User: Which surface does the nanobody cover on this bacterial ribonuclease?

The target sequence is: MPAHRRAERSGRKAALSSLPPEAQRTLLLIKQGGPFPYPRKDGSTFGNYEKRLPYQPRGHYREYTVPTPGSRDRGARRIIAGSPPETSGEYYYTDNHYRSFRRIRE

The starting nanobody is: DVQLVESGGGLVQAGGSLRLSCAASGFTFSNYVMYWGRQAPGKGREWVSGISSAGNITAYASSVKGRFTISRDNAKNTLYLQMNNLKPEDTALYYCAREDLQNPGLAYWGQGTQVTVSS

Expert: The modelled site spans a helical stretch, where leucines lie among charged and polar side chains, and neighbouring loops rich in proline. All structures here come from modelling, and the effects on binding are predicted from them rather than measured. Numbering runs sequentially along each chain, with no antibody scheme. Each candidate is compared with the parent, meaning the best design so far.

User: What does I to E at position 57, in the binder's CDR2, do?

Expert: The candidate ranks lower, so the starting design remains the parent. Neither version can be placed reliably on the target, which leaves no contacts to explain the difference.

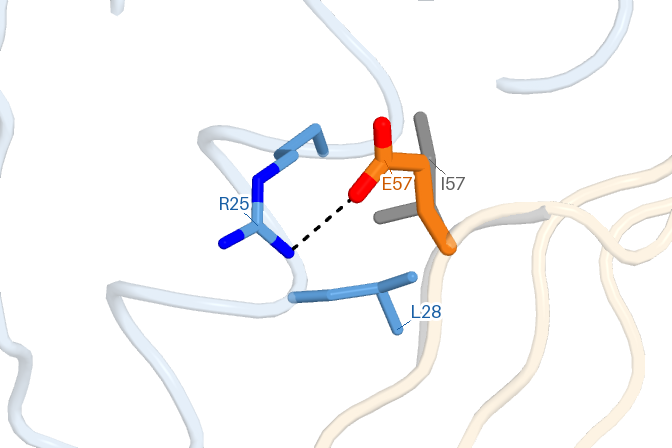
I to E at position 57 near target R25 and L28, with the old binder laid onto the new pose, the old side chain gray, the new one orange and target residues blue. The close-ups each come from a single predicted structure, whose polar contacts are dashed; the text goes by what most predictions agree on, which may be fewer bonds.

User: And A to I at position 59, also in CDR2?

Expert: The predicted effect is positive, and this candidate becomes the parent. The binder now has a defined placement, with its I59 resting against target L28 and K31. Isoleucine reaches farther than alanine, and it probably suits the greasy surface that a leucine and the hydrocarbon stem of a lysine offer.

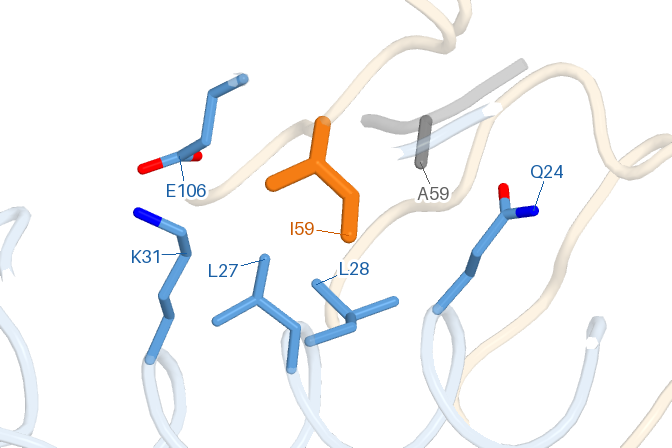
A to I at position 59, with target Q24, L27, L28, K31 and E106.

User: What about E to W at position 99, in CDR3?

Expert: Predicted affinity is about the same, and the parent keeps E99. The glutamate lies against target R25 and forms a salt bridge with it, whereas tryptophan keeps the contact without the charge pairing. Aromatic rings can sit favorably against arginine, which may offset the lost bridge.

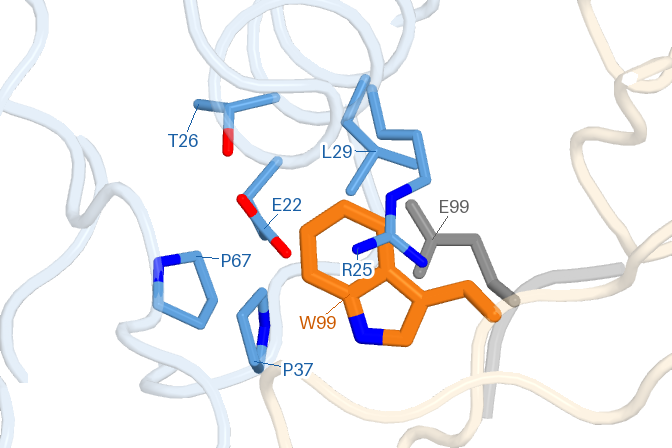
E to W at position 99, with target E22, R25, L29 and P37.

User: How does G to W at position 105, in CDR3, fare?

Expert: It ranks about level with the parent and is not carried forward. Binder G105 makes a backbone hydrogen bond to target R25. Tryptophan instead leans on target P69, S71 and R72, while binder K65 gains a hydrogen bond to the backbone of target E106. The gains and the loss appear to cancel.

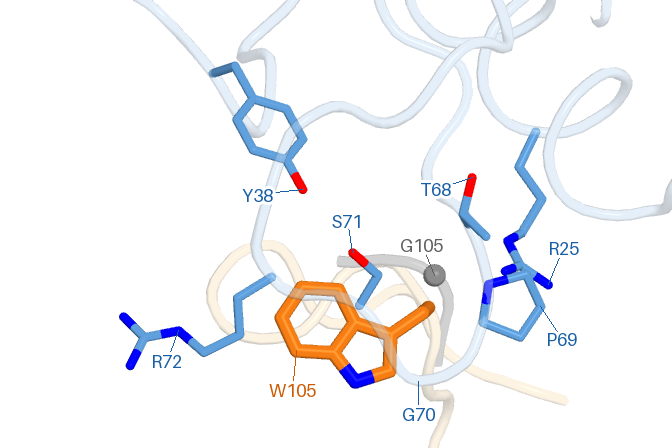
G to W at position 105, with target R25, P69, S71 and R72.

User: What happens with I to D at position 59?

Expert: Predicted affinity is far lower, so I59 stays. The isoleucine's packing against target L28 and K31 gives way to an uncertain binding position. A nearby lysine might seem to invite an acid, but the results for alanine and aspartate together suggest that this spot needs nonpolar bulk.

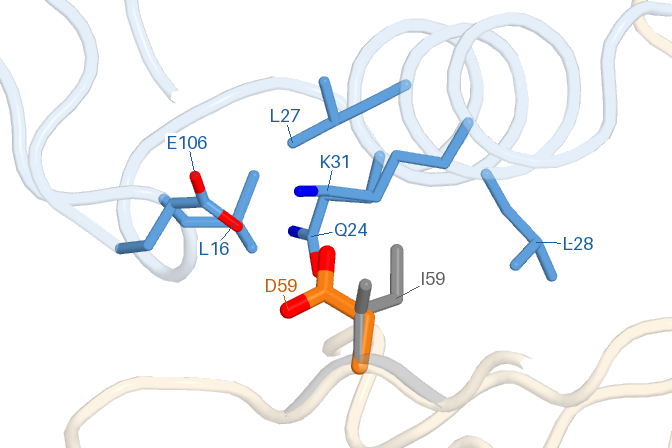
I to D at position 59, with the variant laid onto the parent's pose near target L27, L28 and K31.

User: And I to G at position 57?

Expert: This one ranks lower and is dropped. In the parent, binder I57 sits against target K31 and Q32, but with glycine the nanobody has no dependable placement. Removing the side chain probably costs that packing and may also loosen CDR2.

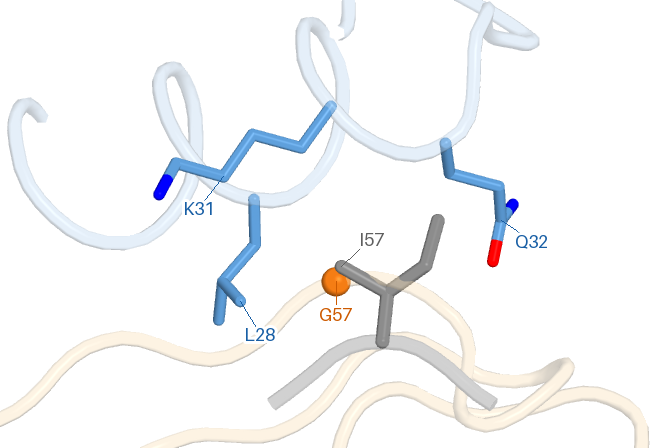
I to G at position 57, with target L28, K31 and Q32.

User: What comes of P to D at position 104, in CDR3?

Expert: The predicted effect is strongly negative, and the parent is unchanged. Binder P104 nestles against target P37, Y38 and P67, while the aspartate candidate finds no clear way to dock. A cluster of proline and aromatic rings likely offers little to compensate a charged group for losing its surrounding water.

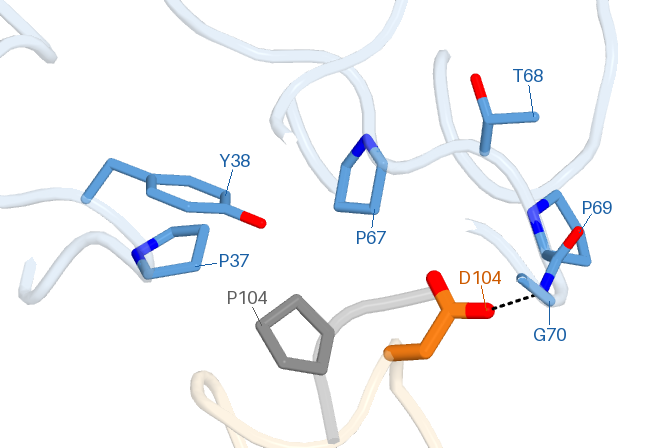
P to D at position 104, with target P37, Y38 and P67.

User: How about I to F at position 51, in CDR2?

Expert: It ranks lower, so I51 is kept. Both side chains only graze target L28, and the contacts do not explain the drop. This position usually points into a nanobody's own core, where a larger ring might disturb the support for CDR2.

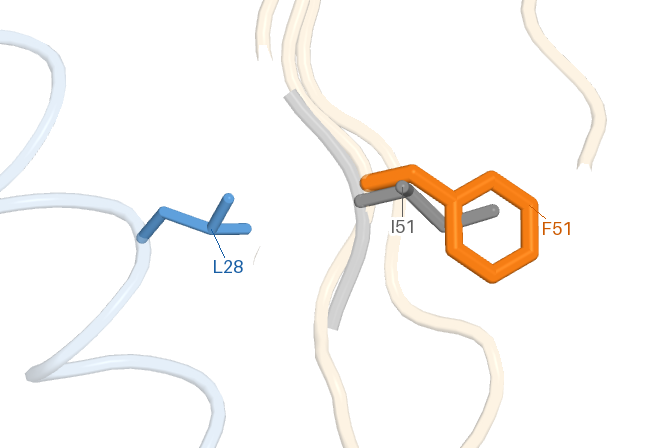
I to F at position 51, with target L28.

User: Next door, what does S to Y at position 52 do?

Expert: Predicted affinity is much lower, and the serine stays. Binder S52 fits against target Q32, but with tyrosine the arrangement of the complex becomes uncertain. There may simply be too little room for a large ring so close to the helix.

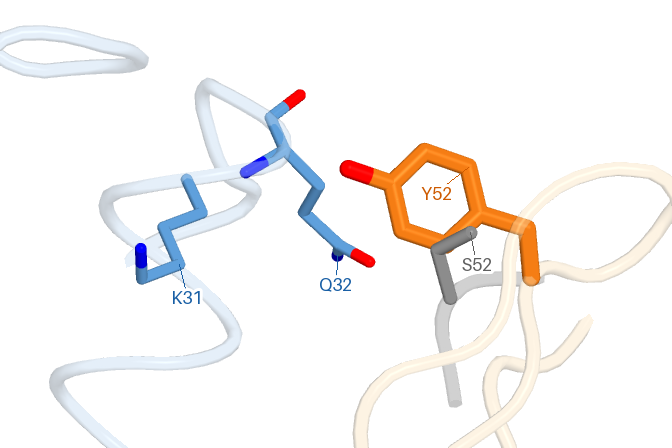
S to Y at position 52, with target K31 and Q32.

User: What about L to Y at position 101, in CDR3?

Expert: The candidate ranks far higher and becomes the parent, carrying I59 and Y101. Leucine only brushes target P35, whereas tyrosine lies along P35, F36 and P37 and hydrogen-bonds to the backbone of P35. Binder K65 also gains a hydrogen bond to the backbone of target E106. Tyrosine plausibly suits this loop because it offers both a flat face for the target's rings and a hydroxyl for exposed backbone.

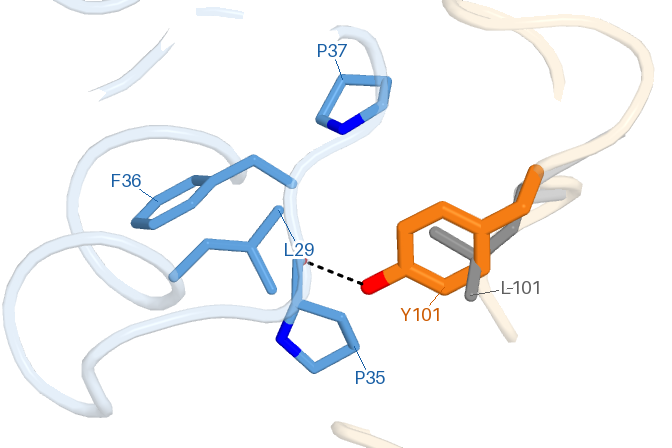
L to Y at position 101, with target L29, P35, F36 and P37.

User: And I to D at position 57?

Expert: Its predicted effect is strongly negative, so I57 remains. The isoleucine covers target L28 and K31 in this parent, and the aspartate version cannot be positioned with confidence. Glutamate, glycine and aspartate each fall below their own parents, which points to a need for a substantial hydrophobic side chain.

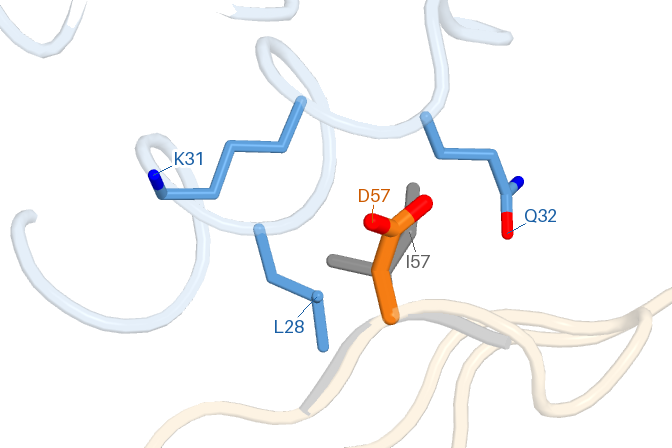
I to D at position 57, with the variant laid onto the parent's pose near target L28, K31 and Q32.

User: How does V to H at position 33, in CDR1, turn out?

Expert: It ranks far lower and is set aside. Binder V33 meets target L28 and L29, while histidine leaves the docking unresolved. Being larger and more polar, histidine is probably a poor match for a close fit against leucines.

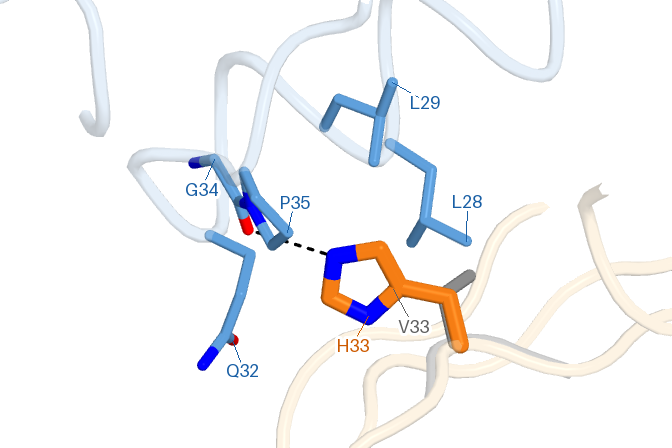
V to H at position 33, with target L28, L29 and Q32.

User: What does T to I at position 58, in CDR2, do?

Expert: Predicted affinity is higher, and I58 joins I59 and Y101 in the new parent. Neither threonine nor isoleucine here touches the target consistently, but the neighbouring binder I59 now also reaches target L27. The benefit may be indirect, with the mutation adjusting how this strand presents its other side chains.

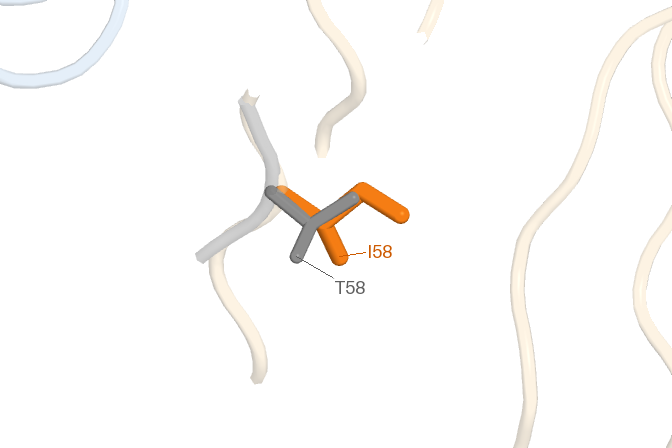
T to I at position 58, with no target residue close enough to be drawn.

User: And P to A at position 104?

Expert: The candidate ranks far lower, so P104 stays. Alanine still touches target P37, Y38 and P67, as proline does. However, binder Y101 loses its hydrogen bond to the target's P35 backbone and its packing with F36 and P37, and picks up target L29. Since aspartate also fares poorly here, proline's rigid ring may be shaping CDR3 as well as contacting the target.

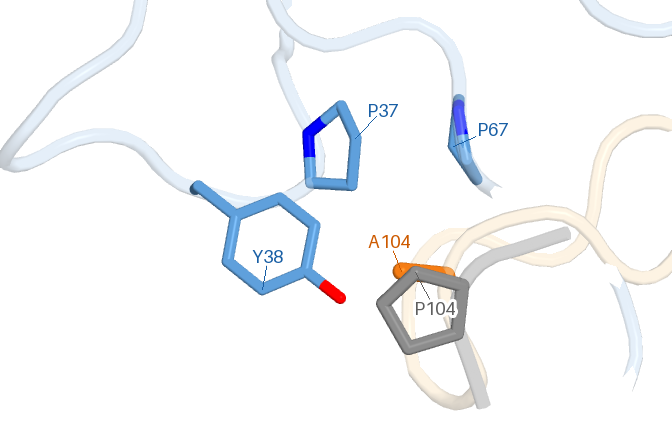
P to A at position 104, with target P37, Y38 and P67.

User: What happens with Y to D at position 101?

Expert: Predicted affinity is far lower, and Y101 is retained. Tyrosine's hydrogen bond and its packing along target P35, F36 and P37 give way to a complex with no settled geometry. Aspartate is short and charged, and leucine also ranks well below tyrosine, so neither polarity nor greasiness alone seems enough.

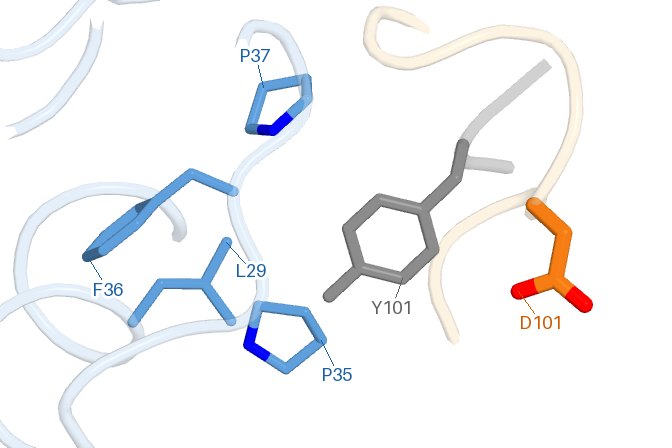
Y to D at position 101, with target L29, P35, F36 and P37.

User: How about Y to K at position 35, in the binder's CDR1?

Expert: The predicted effect is strongly negative, and the parent stands. Binder Y35 presses against target R25 and L28, whereas the lysine candidate has no trustworthy placement. Lysine removes the aromatic surface and would bring a positive charge near the arginine, and either could contribute.

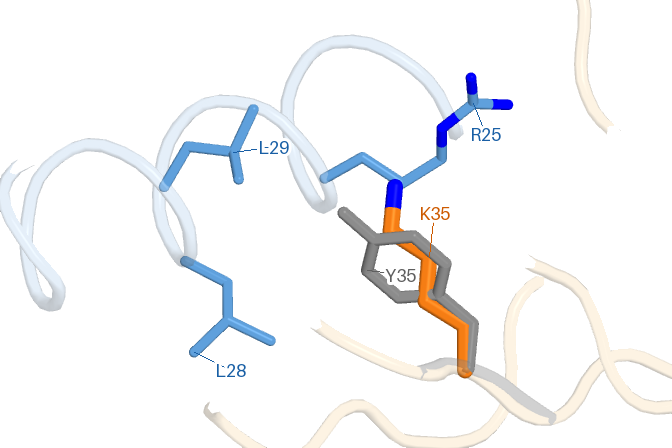
Y to K at position 35, with the variant laid onto the parent's pose near target R25, L28 and L29.

User: And V to A at position 33?

Expert: The predicted effect is roughly neutral, so the parent keeps V33. Valine's packing against target L28 and L29 becomes glancing contact with those residues and Q32. Binder S52 gains contact with target Q32, while binder S53 loses a hydrogen bond to it and binder L106 loses its backbone hydrogen bond to target R25. Taken with histidine, this suggests that the position tolerates shrinking better than added polar bulk.

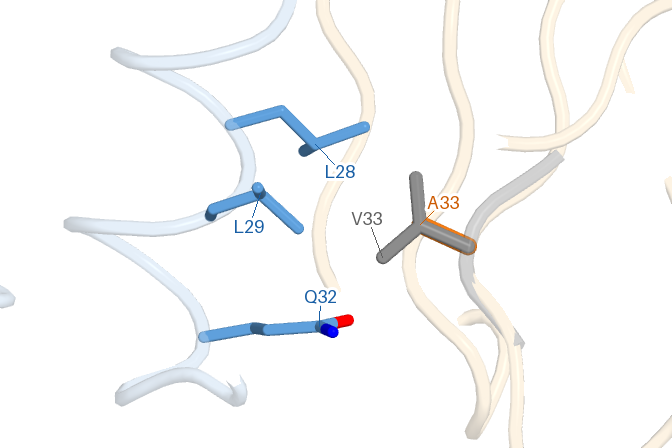
V to A at position 33, with target L28, L29 and Q32.

User: Which design is best overall?

Expert: It combines T to I at position 58, A to I at position 59 and L to Y at position 101. It ranks far higher than the start, and its interface is predicted with confidence.

Its sequence is: DVQLVESGGGLVQAGGSLRLSCAASGFTFSNYVMYWGRQAPGKGREWVSGISSAGNIIIYASSVKGRFTISRDNAKNTLYLQMNNLKPEDTALYYCAREDYQNPGLAYWGQGTQVTVSS

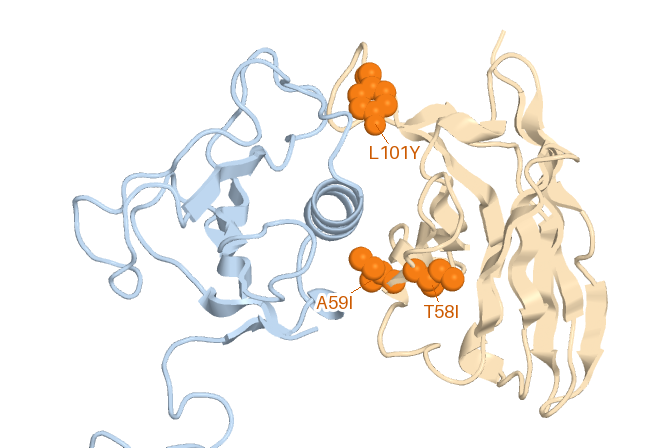
The whole final complex, with the target pale blue, the binder pale orange and the changed side chains I58, I59 and Y101 as orange spheres.

User: So what does this target want from a binder?

Expert: The predictions favor hydrophobic cover for the helix around target L28, supplied by binder I57 and I59, an aromatic Y35 and a small nonpolar residue at position 33. Isoleucine at binder position 58 seems to help indirectly. On the target's proline-rich loops, they favor binder Y101 for its ring and hydrogen bond, and P104 for its packing and probably its rigidity.

Polar contacts surround this core in the model. Binder E99 and the backbones of G105 and L106 engage target R25, although tryptophan does about as well at position 99, and binder S53 bonds to target Q32. In the framework, W47 rests on target P21 and Q24, while S62 and K65 bond to target S17 and E106 respectively, though no candidate tests these positions.

The predictions argue against acids at binder positions 57, 59, 101 and 104, lysine at 35, and bulky rings at 33, 51 and 52. They also favor keeping the full side chains of I57 and P104 over trimming them.